The surface this binder covers on a DUF3052 domain-containing protein from Actinomycetes is built around two helices, where hydrophobic side chains sit among acidic ones. Neighbouring loops extend the patch, as does a tail rich in proline and arginine.

The target's sequence is: MSTAGHAGGRSTDLCLTAEMMVQELGWDDDVDEDLRRRIEDILGGALVDDNFGERVDAVLLWWRSGDSDLTDELITARTALSGTGFVWLMTPKPARAEHVDPAEVTEAADLAGLHVTSRIDRRDWLGTRLTPSSPPAPRARSSSARQPARW

The starting design, a 90-residue minibinder with four helices, is: SYYLRYFKEFSPYLRMLLLLKIRALRRKLEKAGGGFAEYYERLDRIEESVEYYYDLYQRQGENEELKRRREEVIEELEEAMREIKEAIAA

Here is the predicted structure of the unmutated complex.
Amino acid sequence: MSTAGHAGGRSTDLCLTAEMMVQELGWDDDVDEDLRRRIEDILGGALVDDNFGERVDAVLLWWRSGDSDLTDELITARTALSGTGFVWLMTPKPARAEHVDPAEVTEAADLAGLHVTSRIDRRDWLGTRLTPSSPPAPRARSSSARQPARW
Amino acid sequence: SYYLRYFKEFSPYLRMLLLLKIRALRRKLEKAGGGFAEYYERLDRIEESVEYYYDLYQRQGENEELKRRREEVIEELEEAMREIKEAIAA
């Protein structure tokens, strides 16, 4: 039987499948090229860059301490996602000067309405999978019927 | 602006993202310490606008006036973001 019954039955821990659209943000020459190639092989196509302009199934975000604000980057990444999408946040391991405290990742993710669902360990990078949470409730309001100040 | 390209209506998703951004800005102001009362007040007014026009959208749907108001709220938030980041960096 030519259909062995399960092409890609066991996930590679990346939770990616063929033909998913995956946006890459924060690329620089320090990224894990083997991981990128494996991802493109799984997808059957190239990663799209920050100019793509359409919603994507996942975001691969390379972020280093000293870059822009992590919470802002995660909100931007979440805004790019389709309804079932998620983020893979790649951060340098402690041996590097640009390493990122896991507590900082968790806090920024919570503020961006994301939560940790899995991790992967690469030679120089830690990967953290972030999935949309329920949005935060608006601040306790004293009046929802109030008309805003006129502009 | 980024939000104008991606959001054509005042959807529940747009509302959520604007509220998340406002919350993140408040957190940045908290980390920067005191002296930012005017920015907290500005964010409160922007949040009230988000909720007001979202409620209006739910009651009457999209129209040209509501489109303009949505764009104004987004522009106000984007300007507040820039000004807050500059104020904290000073």
């Amino acid at each position: 039987m030519s259909t062995a019954g399960h092409a890609g039955g066991r996930s590679t821990d990346l939770c990616l499948t063929a033909e998913m659209m995956v946006q890459e943000l924060g690329w620089d020459d320090d990224v894990d090229e083997d991981l990128r190639r494996r991802i493109e092989d799984i997808l059957g196509g190239a990663l799209v860059d920050d100019n793509f302009g359409e919603r994507v199934d996942a975001v691969l975000l390379w972020w280093r301490s000293g870059d822009s604000d992590l919470t802002d980057e995660l909100i931007t990444a979440r805004t790019a996602l389709s309804g079932t999408g998620f983020v893979w946040l790649m951060t340098p391991k402690p041996a590097r000067a640009e390493h990122v405290d896991p507590a900082e990742v968790t806090e920024a993710a919570d503020l961006a309405g994301l939560h940790v669902t899995s991790r992967i360990d690469r030679r120089d990078w830690l990967g953290t999978r972030l999935t949309p949470s329920s949005p935060p409730a608006p601040r306790a309001r004293s009046s929802s019927a109030r008309q805003p100040a006129r502009w | 602006s980024y939000y104008l390209r991606y959001f054509k209506e005042f959807s529940p998703y747009l509302r959520m993202l604007l509220l998340l951004k406002i919350r993140a800005l408040r957190r940045k102001l908290e980390k920067a310490g005191g002296g930012f009362a005017e920015y907290y007040e500005r964010l409160d007014r922007i949040e009230e606008s988000v909720e007001y026009y979202y409620d209006l959208y739910q009651r009457q749907g999209e129209n040209e006036e509501l489109k303009r108001r949505r764009e104004e709220v987004i522009e106000e938030l984007e300007e507040a973001m820039r000004e807050i980041k500059e104020a904290i960096a000073a």

Each trial mutates the template, meaning the best binder so far. Every structure here, and every gain, loss or tie, is a computational estimate rather than a measurement.

Which way does predicted affinity move with Tyr3Phe and Leu20Tyr? Downward. In the template, Leu20 on binder helix 2 rests against the target's Arg78, Ala112 and Pro136, while Tyr3 on helix 1 only grazes the surface. Tyrosine may be too bulky at position 20, but the variant has no reliable pose to show it.

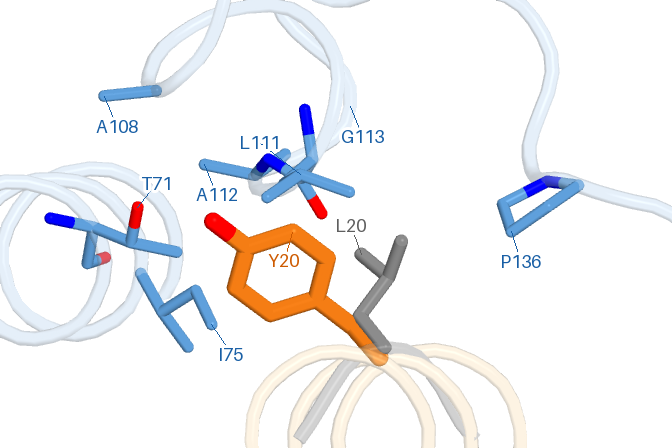
Leu20Tyr overlaid on the earlier pose near target Ile75, Ala112 and Pro136, with the old side chain gray, the new one orange and target residues blue. The close-ups each come from a single predicted structure, whose polar contacts are dashed; only those that persist from model to model count as bonds in the text.

A quick check on Tyr13Thr with Lys28His: gain, loss or wash? A predicted loss. On helix 2, Tyr13 lies against target Arg55 and hydrogen-bonds to the backbone of target Arg78, while Lys28 forms salt bridges with target Asp69 and Asp72. The variant's placement is uncertain, but threonine probably lacks the reach, and histidine the charge.

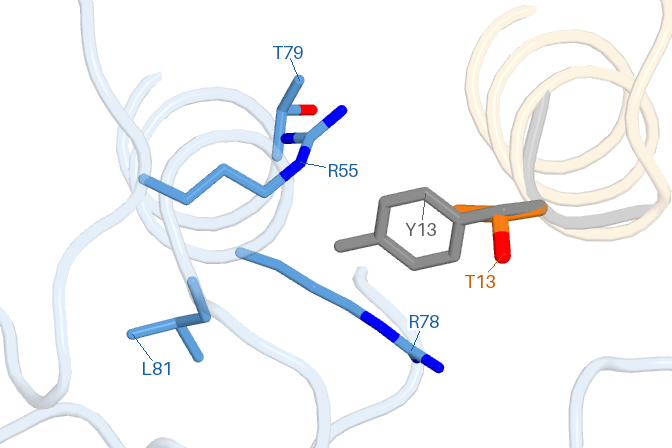
Tyr13Thr overlaid on the earlier pose, beside target Arg55 and Arg78.

Do Arg23Met and Tyr53Met improve binding? No, the prediction is a regression. Binder Arg23, on helix 2, hydrogen-bonds to the target backbone at Asp110 and Leu111, and Tyr53, on helix 3, leans on target Pro148 and Trp151. Methionine offers neither hydrogen-bond donors nor a ring. Either absence could matter, and no trustworthy pose emerges.

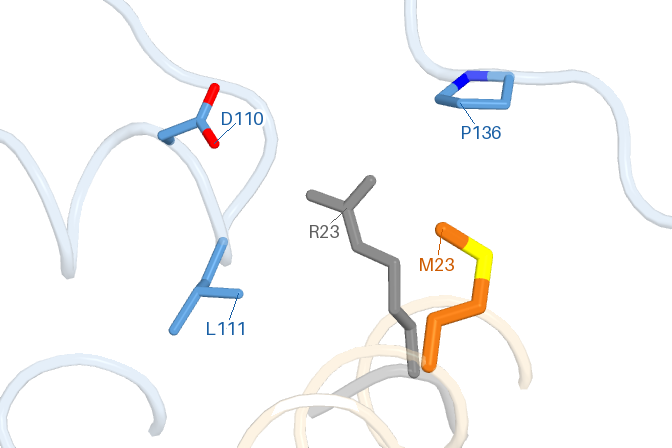
Arg23Met beside target Asp110, Leu111 and Pro136.

Pick the word for predicted binding with Arg27Lys and Tyr53Phe: stronger or weaker? Neither; it is about equal, so the template stays. On helix 2, Lys27 keeps arginine's contact with target Leu111 but drops the salt bridge to target Glu107. Phe53 lets go of the target's tail, and binder Ser49 and Tyr52 also lose packing there. These contacts seem dispensable in this design.

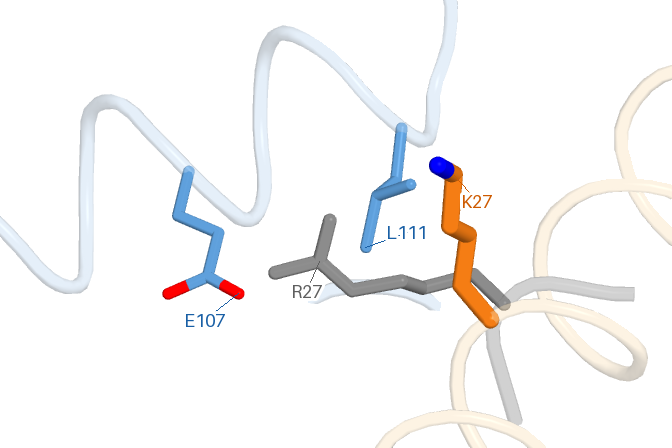
Arg27Lys beside target Glu107 and Leu111.

Does Met16Trp with Glu48Ser outperform the template? No, it is predicted to underperform. Met16, on helix 2, fits against target Arg78 and Pro135, and Glu48, on helix 3, pairs with target Arg146. The variant cannot be placed reliably, so crowding by the rigid tryptophan and loss of the charge pair both remain possibilities.

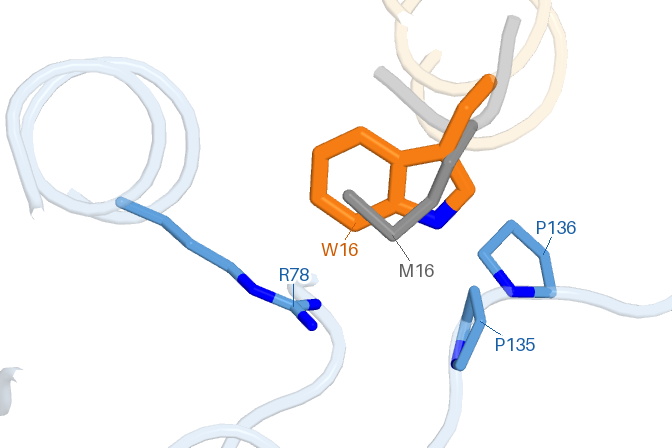
Met16Trp beside target Arg78, Pro135 and Pro136.

Where does computed affinity go with Tyr3Asp and Asp44Gln? Downward. Binder Tyr3 brushes target Ile75 and Thr79, and Asp44, on helix 3, makes a salt bridge with target Arg139. Adding a charge near a hydrophobic patch could hurt, as could removing a paired one, though the variant's contacts are unresolved.

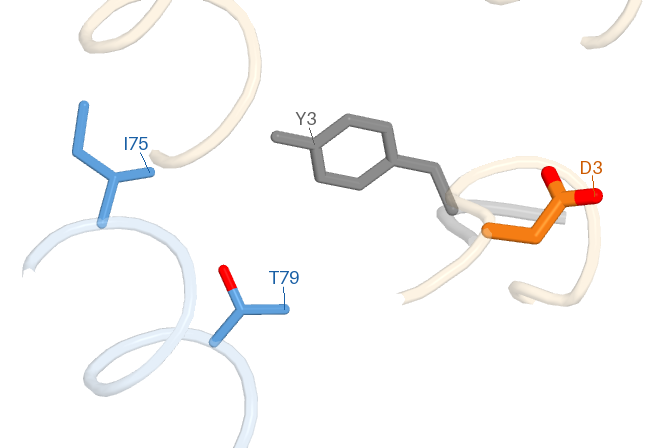
Tyr3Asp overlaid on the earlier pose, near target Ile75 and Thr79.

Is Met16Trp with Tyr52Ser a gain, a loss or a wash? A predicted loss, with no dependable pose. Serine removes the helix 3 ring that lies along target Arg146, Gln147 and Pro148. Both variants carrying Trp16 fare worse, hinting that it fits poorly beside target Arg78, although neither tests it alone.

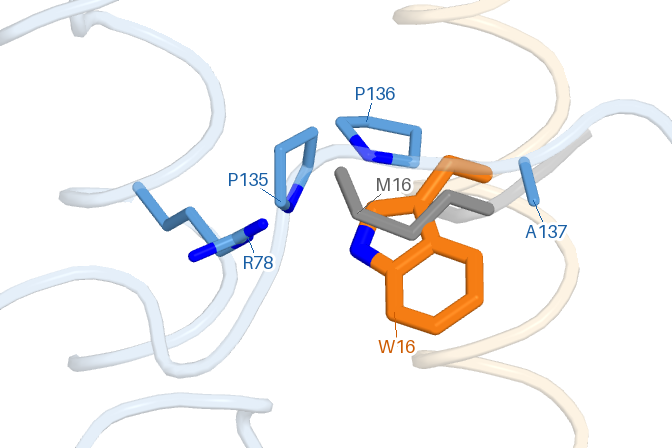
Met16Trp beside target Arg78, Pro135, Pro136 and Ala137.

Are Tyr13Leu and Arg27Gly an improvement? No, modelled binding regresses, and the pose becomes uncertain. Leucine cannot reproduce the tyrosine's hydrogen bond to the target backbone. Glycine removes the side chain that meets target Glu107 and Leu111, and may also loosen binder helix 2.

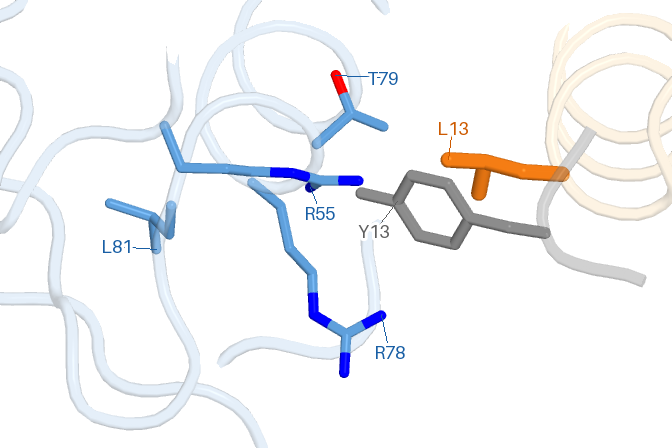
Tyr13Leu beside target Arg55, Arg78, Thr79 and Leu81.

Stronger or weaker: which describes binding with Arg23Leu and Glu48Gln? Weaker, by prediction. Leucine cannot hydrogen-bond to the target backbone at Asp110 and Leu111, and glutamine lacks the charge that attracts target Arg146. Positions 23 and 48 both figure in earlier losses, and with no clear pose, neither can be singled out.

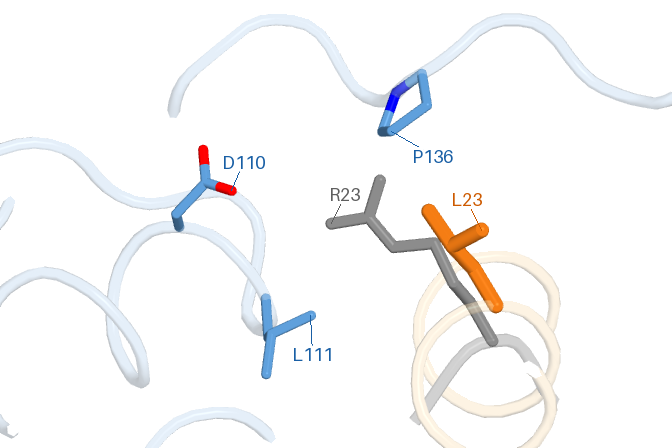
Arg23Leu beside target Asp110, Leu111 and Pro136.

Does Tyr6Arg with Ala80Leu beat the template? Yes, it is predicted to bind better, and it becomes the new template. On helix 1, Tyr6 touches target Gly53, whereas Arg6 hydrogen-bonds to the backbone of target Phe52. Binder Tyr3 also gains a bond to the backbone of target Asp50. A long hydrogen-bond donor plausibly suits this loop. Leu80, on helix 4, makes no lasting target contact but might help through the binder's own fold.

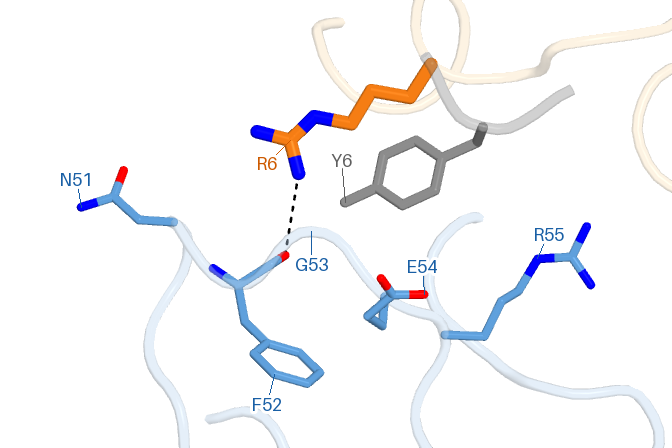
Tyr6Arg beside the target stretch from Asn51 to Arg55.

In which direction do Tyr3Phe and Tyr13Ala move predicted affinity? Downward. Binder Tyr3 now hydrogen-bonds to target Gln23 and the Asp50 backbone, while binder Tyr13 bonds to the target backbone at Arg78 and Leu81. Both hydroxyls disappear, along with the ring at position 13. That is a plausible cause, though the variant's position is unclear.

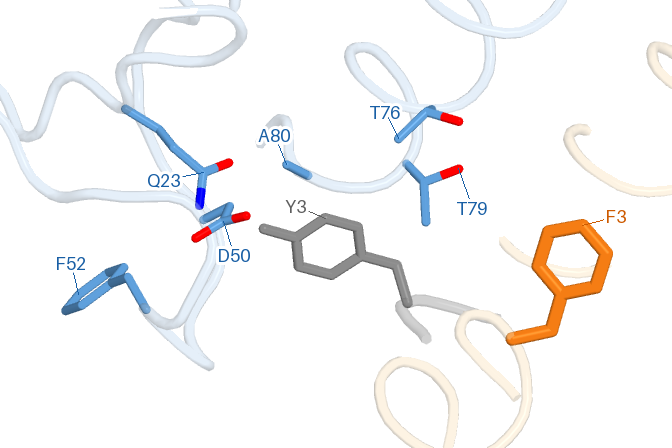
Tyr3Phe overlaid on the earlier pose, near target Gln23, Asp50 and Thr76.

Gain, loss or wash for Leu17Tyr with Met81Gln? A predicted gain, and both mutations join the template. On helix 2, Leu17 touches target Arg78 and Thr79, whereas Tyr17 covers target Ile75 and Thr79. On helix 4, Gln81 hydrogen-bonds to target Asp72, where methionine has no stable contact.

Elsewhere, binder Met16 reaches target Thr79, binder Leu20 meets target Ile75, and binder Lys21 recovers its salt bridge to target Asp72. The binder's Tyr3, Phe7 and Tyr13 give up some contacts. A closer fit along this target helix seems to outweigh those losses, though the credit cannot be divided between the mutations.

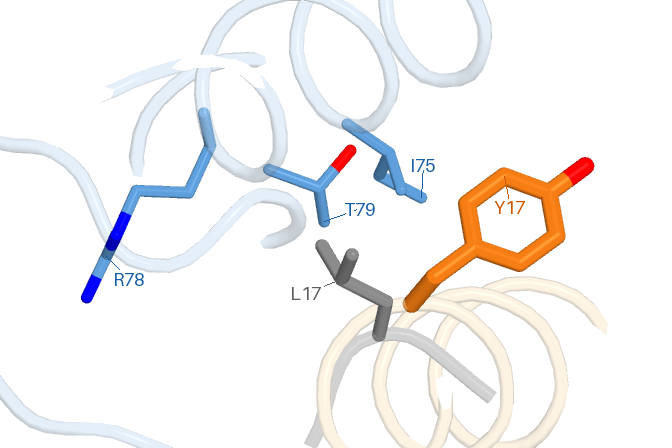
Leu17Tyr beside target Ile75, Arg78 and Thr79.

Do Met16Lys and Leu20Lys make a better binder? No, they bring a large predicted regression. In the template, Met16 lies against target Thr79, and Leu20 against target Ile75 and Pro136. No convincing pose results, but the likely problem is burying positive charges in a largely nonpolar patch, close to target Arg78.

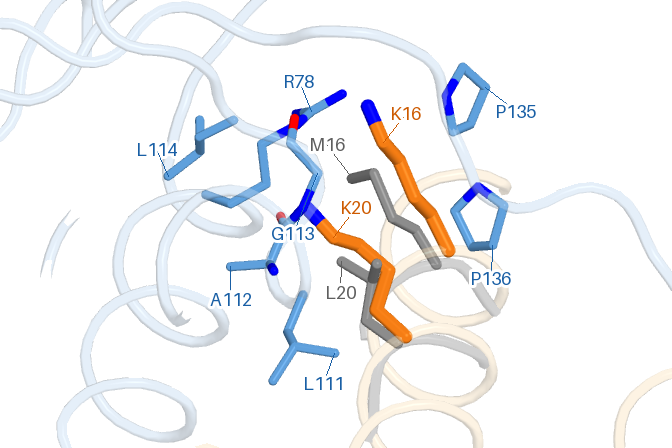
Met16Lys and Leu20Lys overlaid on the earlier pose, near target Arg78, Ala112 and Pro136.

Is binding stronger or weaker with Glu47Tyr and Arg69Glu? Neither; the prediction is about equal, and the template stands. On helix 3, Tyr47 still lies against target Arg139 but loses glutamate's hydrogen bond to its backbone. Position 69, on helix 4, has no steady partner either way. Binder Met16 picks up target Pro136 while binder Ser49 leaves target Trp151, so small changes may cancel.

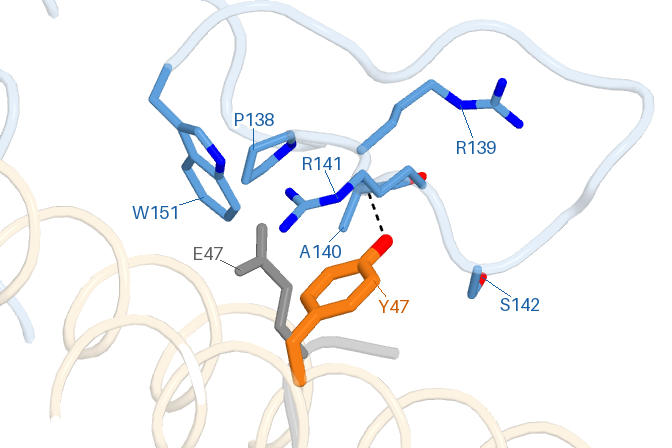
Glu47Tyr beside target Pro138, Arg139 and Trp151.

Does Arg15Tyr with Lys28Glu outperform the template? No, it underperforms in the prediction. Reversing the charge at binder position 28 removes the salt bridge to target Asp69 and may repel that acidic patch, consistent with the earlier loss involving Lys28His. Position 15, also on helix 2, gives up only a glancing contact with target Pro138, making it the less likely cause.

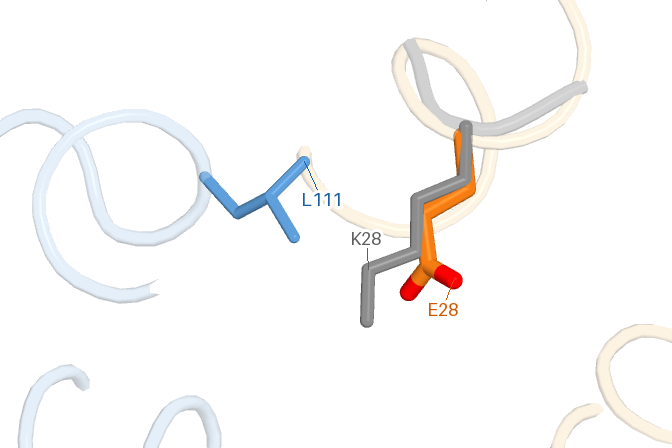
Lys28Glu near target Leu111, with the old binder overlaid on the new pose.

Which way does modelled affinity move with Ala24Met and Ser49Val? Sharply upward, and this variant becomes the template. On helix 2, Ala24 hardly reaches the target, while Met24 settles against target Thr71, Asp72 and Ile75, apparently filling unused space with its flexible, nonpolar chain. On helix 3, Val49 touches target Pro148 and Trp151 just as serine does. Binder Arg27 switches its salt bridge from target Asp110 to Glu107, and binder Tyr53 gains a hydrogen bond to target Gln147.

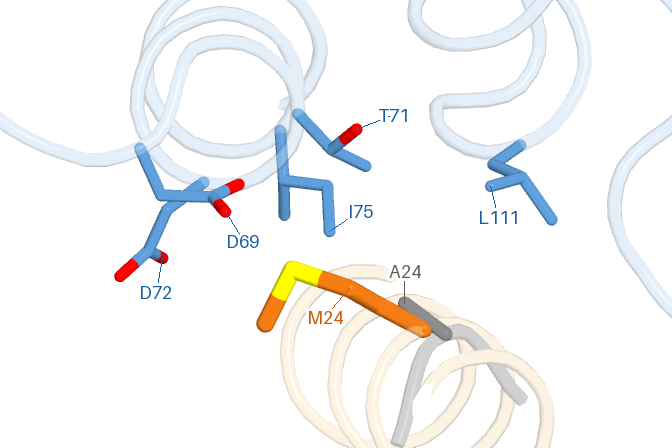
Ala24Met beside target Thr71, Asp72 and Ile75.

A quick check on Asp44Glu with Val49Ser: gain, loss or wash? A predicted wash, so neither is kept. Binder position 44 loses its faint contact with target Arg139, the restored Ser49 still meets target Pro148 and Trp151, and binder Tyr53 trades its bond to target Gln147 for packing against Pro148. Undoing Val49 at no evident cost points to Met24 as the main source of the previous gain, unless Glu44 is compensating.

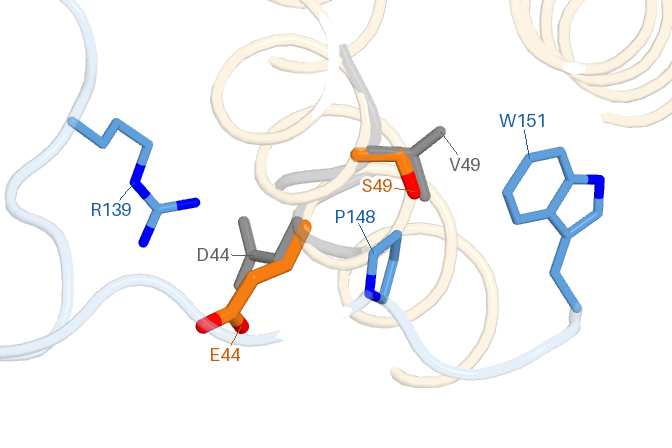
Val49Ser and Asp44Glu with target Arg139, Pro148 and Trp151.

The best design overall carries Tyr6Arg, Leu17Tyr, Ala24Met, Ser49Val, Ala80Leu and Met81Gln. It is predicted to bind far better than the starting design, and its interface is modelled with confidence.

Its sequence is: SYYLRRFKEFSPYLRMYLLLKIRMLRRKLEKAGGGFAEYYERLDRIEEVVEYYYDLYQRQGENEELKRRREEVIEELEELQREIKEAIAA

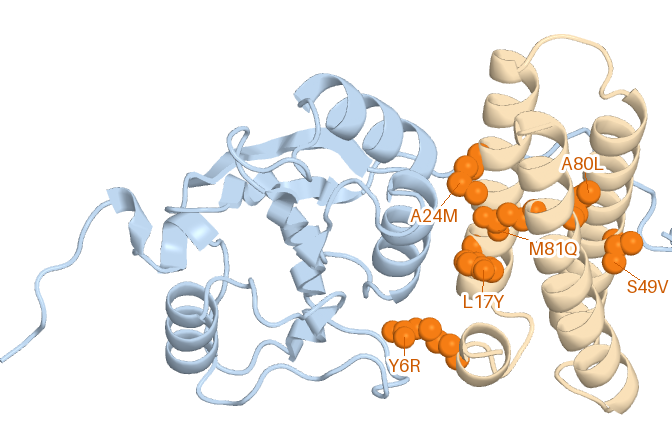
The final complex, with the target pale blue, the binder pale orange and side chains that differ from the start as orange spheres.

For this target, the predictions favor a binder whose helix 2 lays a hydrophobic strip across the target's Thr71, Ile75, Thr79 and Ala112. That means flexible or medium-sized nonpolar side chains at binder positions 16 and 20, tyrosine at 17 and, with the clearest support, methionine's reach at 24.

Around that strip, they favor well-matched polar groups, though the evidence comes from paired mutations. The binder's Arg6 and Arg23 donate hydrogen bonds to target backbone, its Tyr3 bonds to target Thr76, and its Tyr13 rests on target Arg55. The target's acidic Asp69 and Asp72 are met by lysines at binder positions 28 and 21 and glutamine at 81. Contacts with the target's tail look more negotiable, since several come and go with little predicted effect.

The changes to avoid, by these predictions, are lysines at binder positions 16 and 20 above all, followed by oversized rings there, smaller residues in place of Tyr13, nonpolar replacements for Arg23, and the loss of Tyr3's hydroxyl or Lys28's positive charge.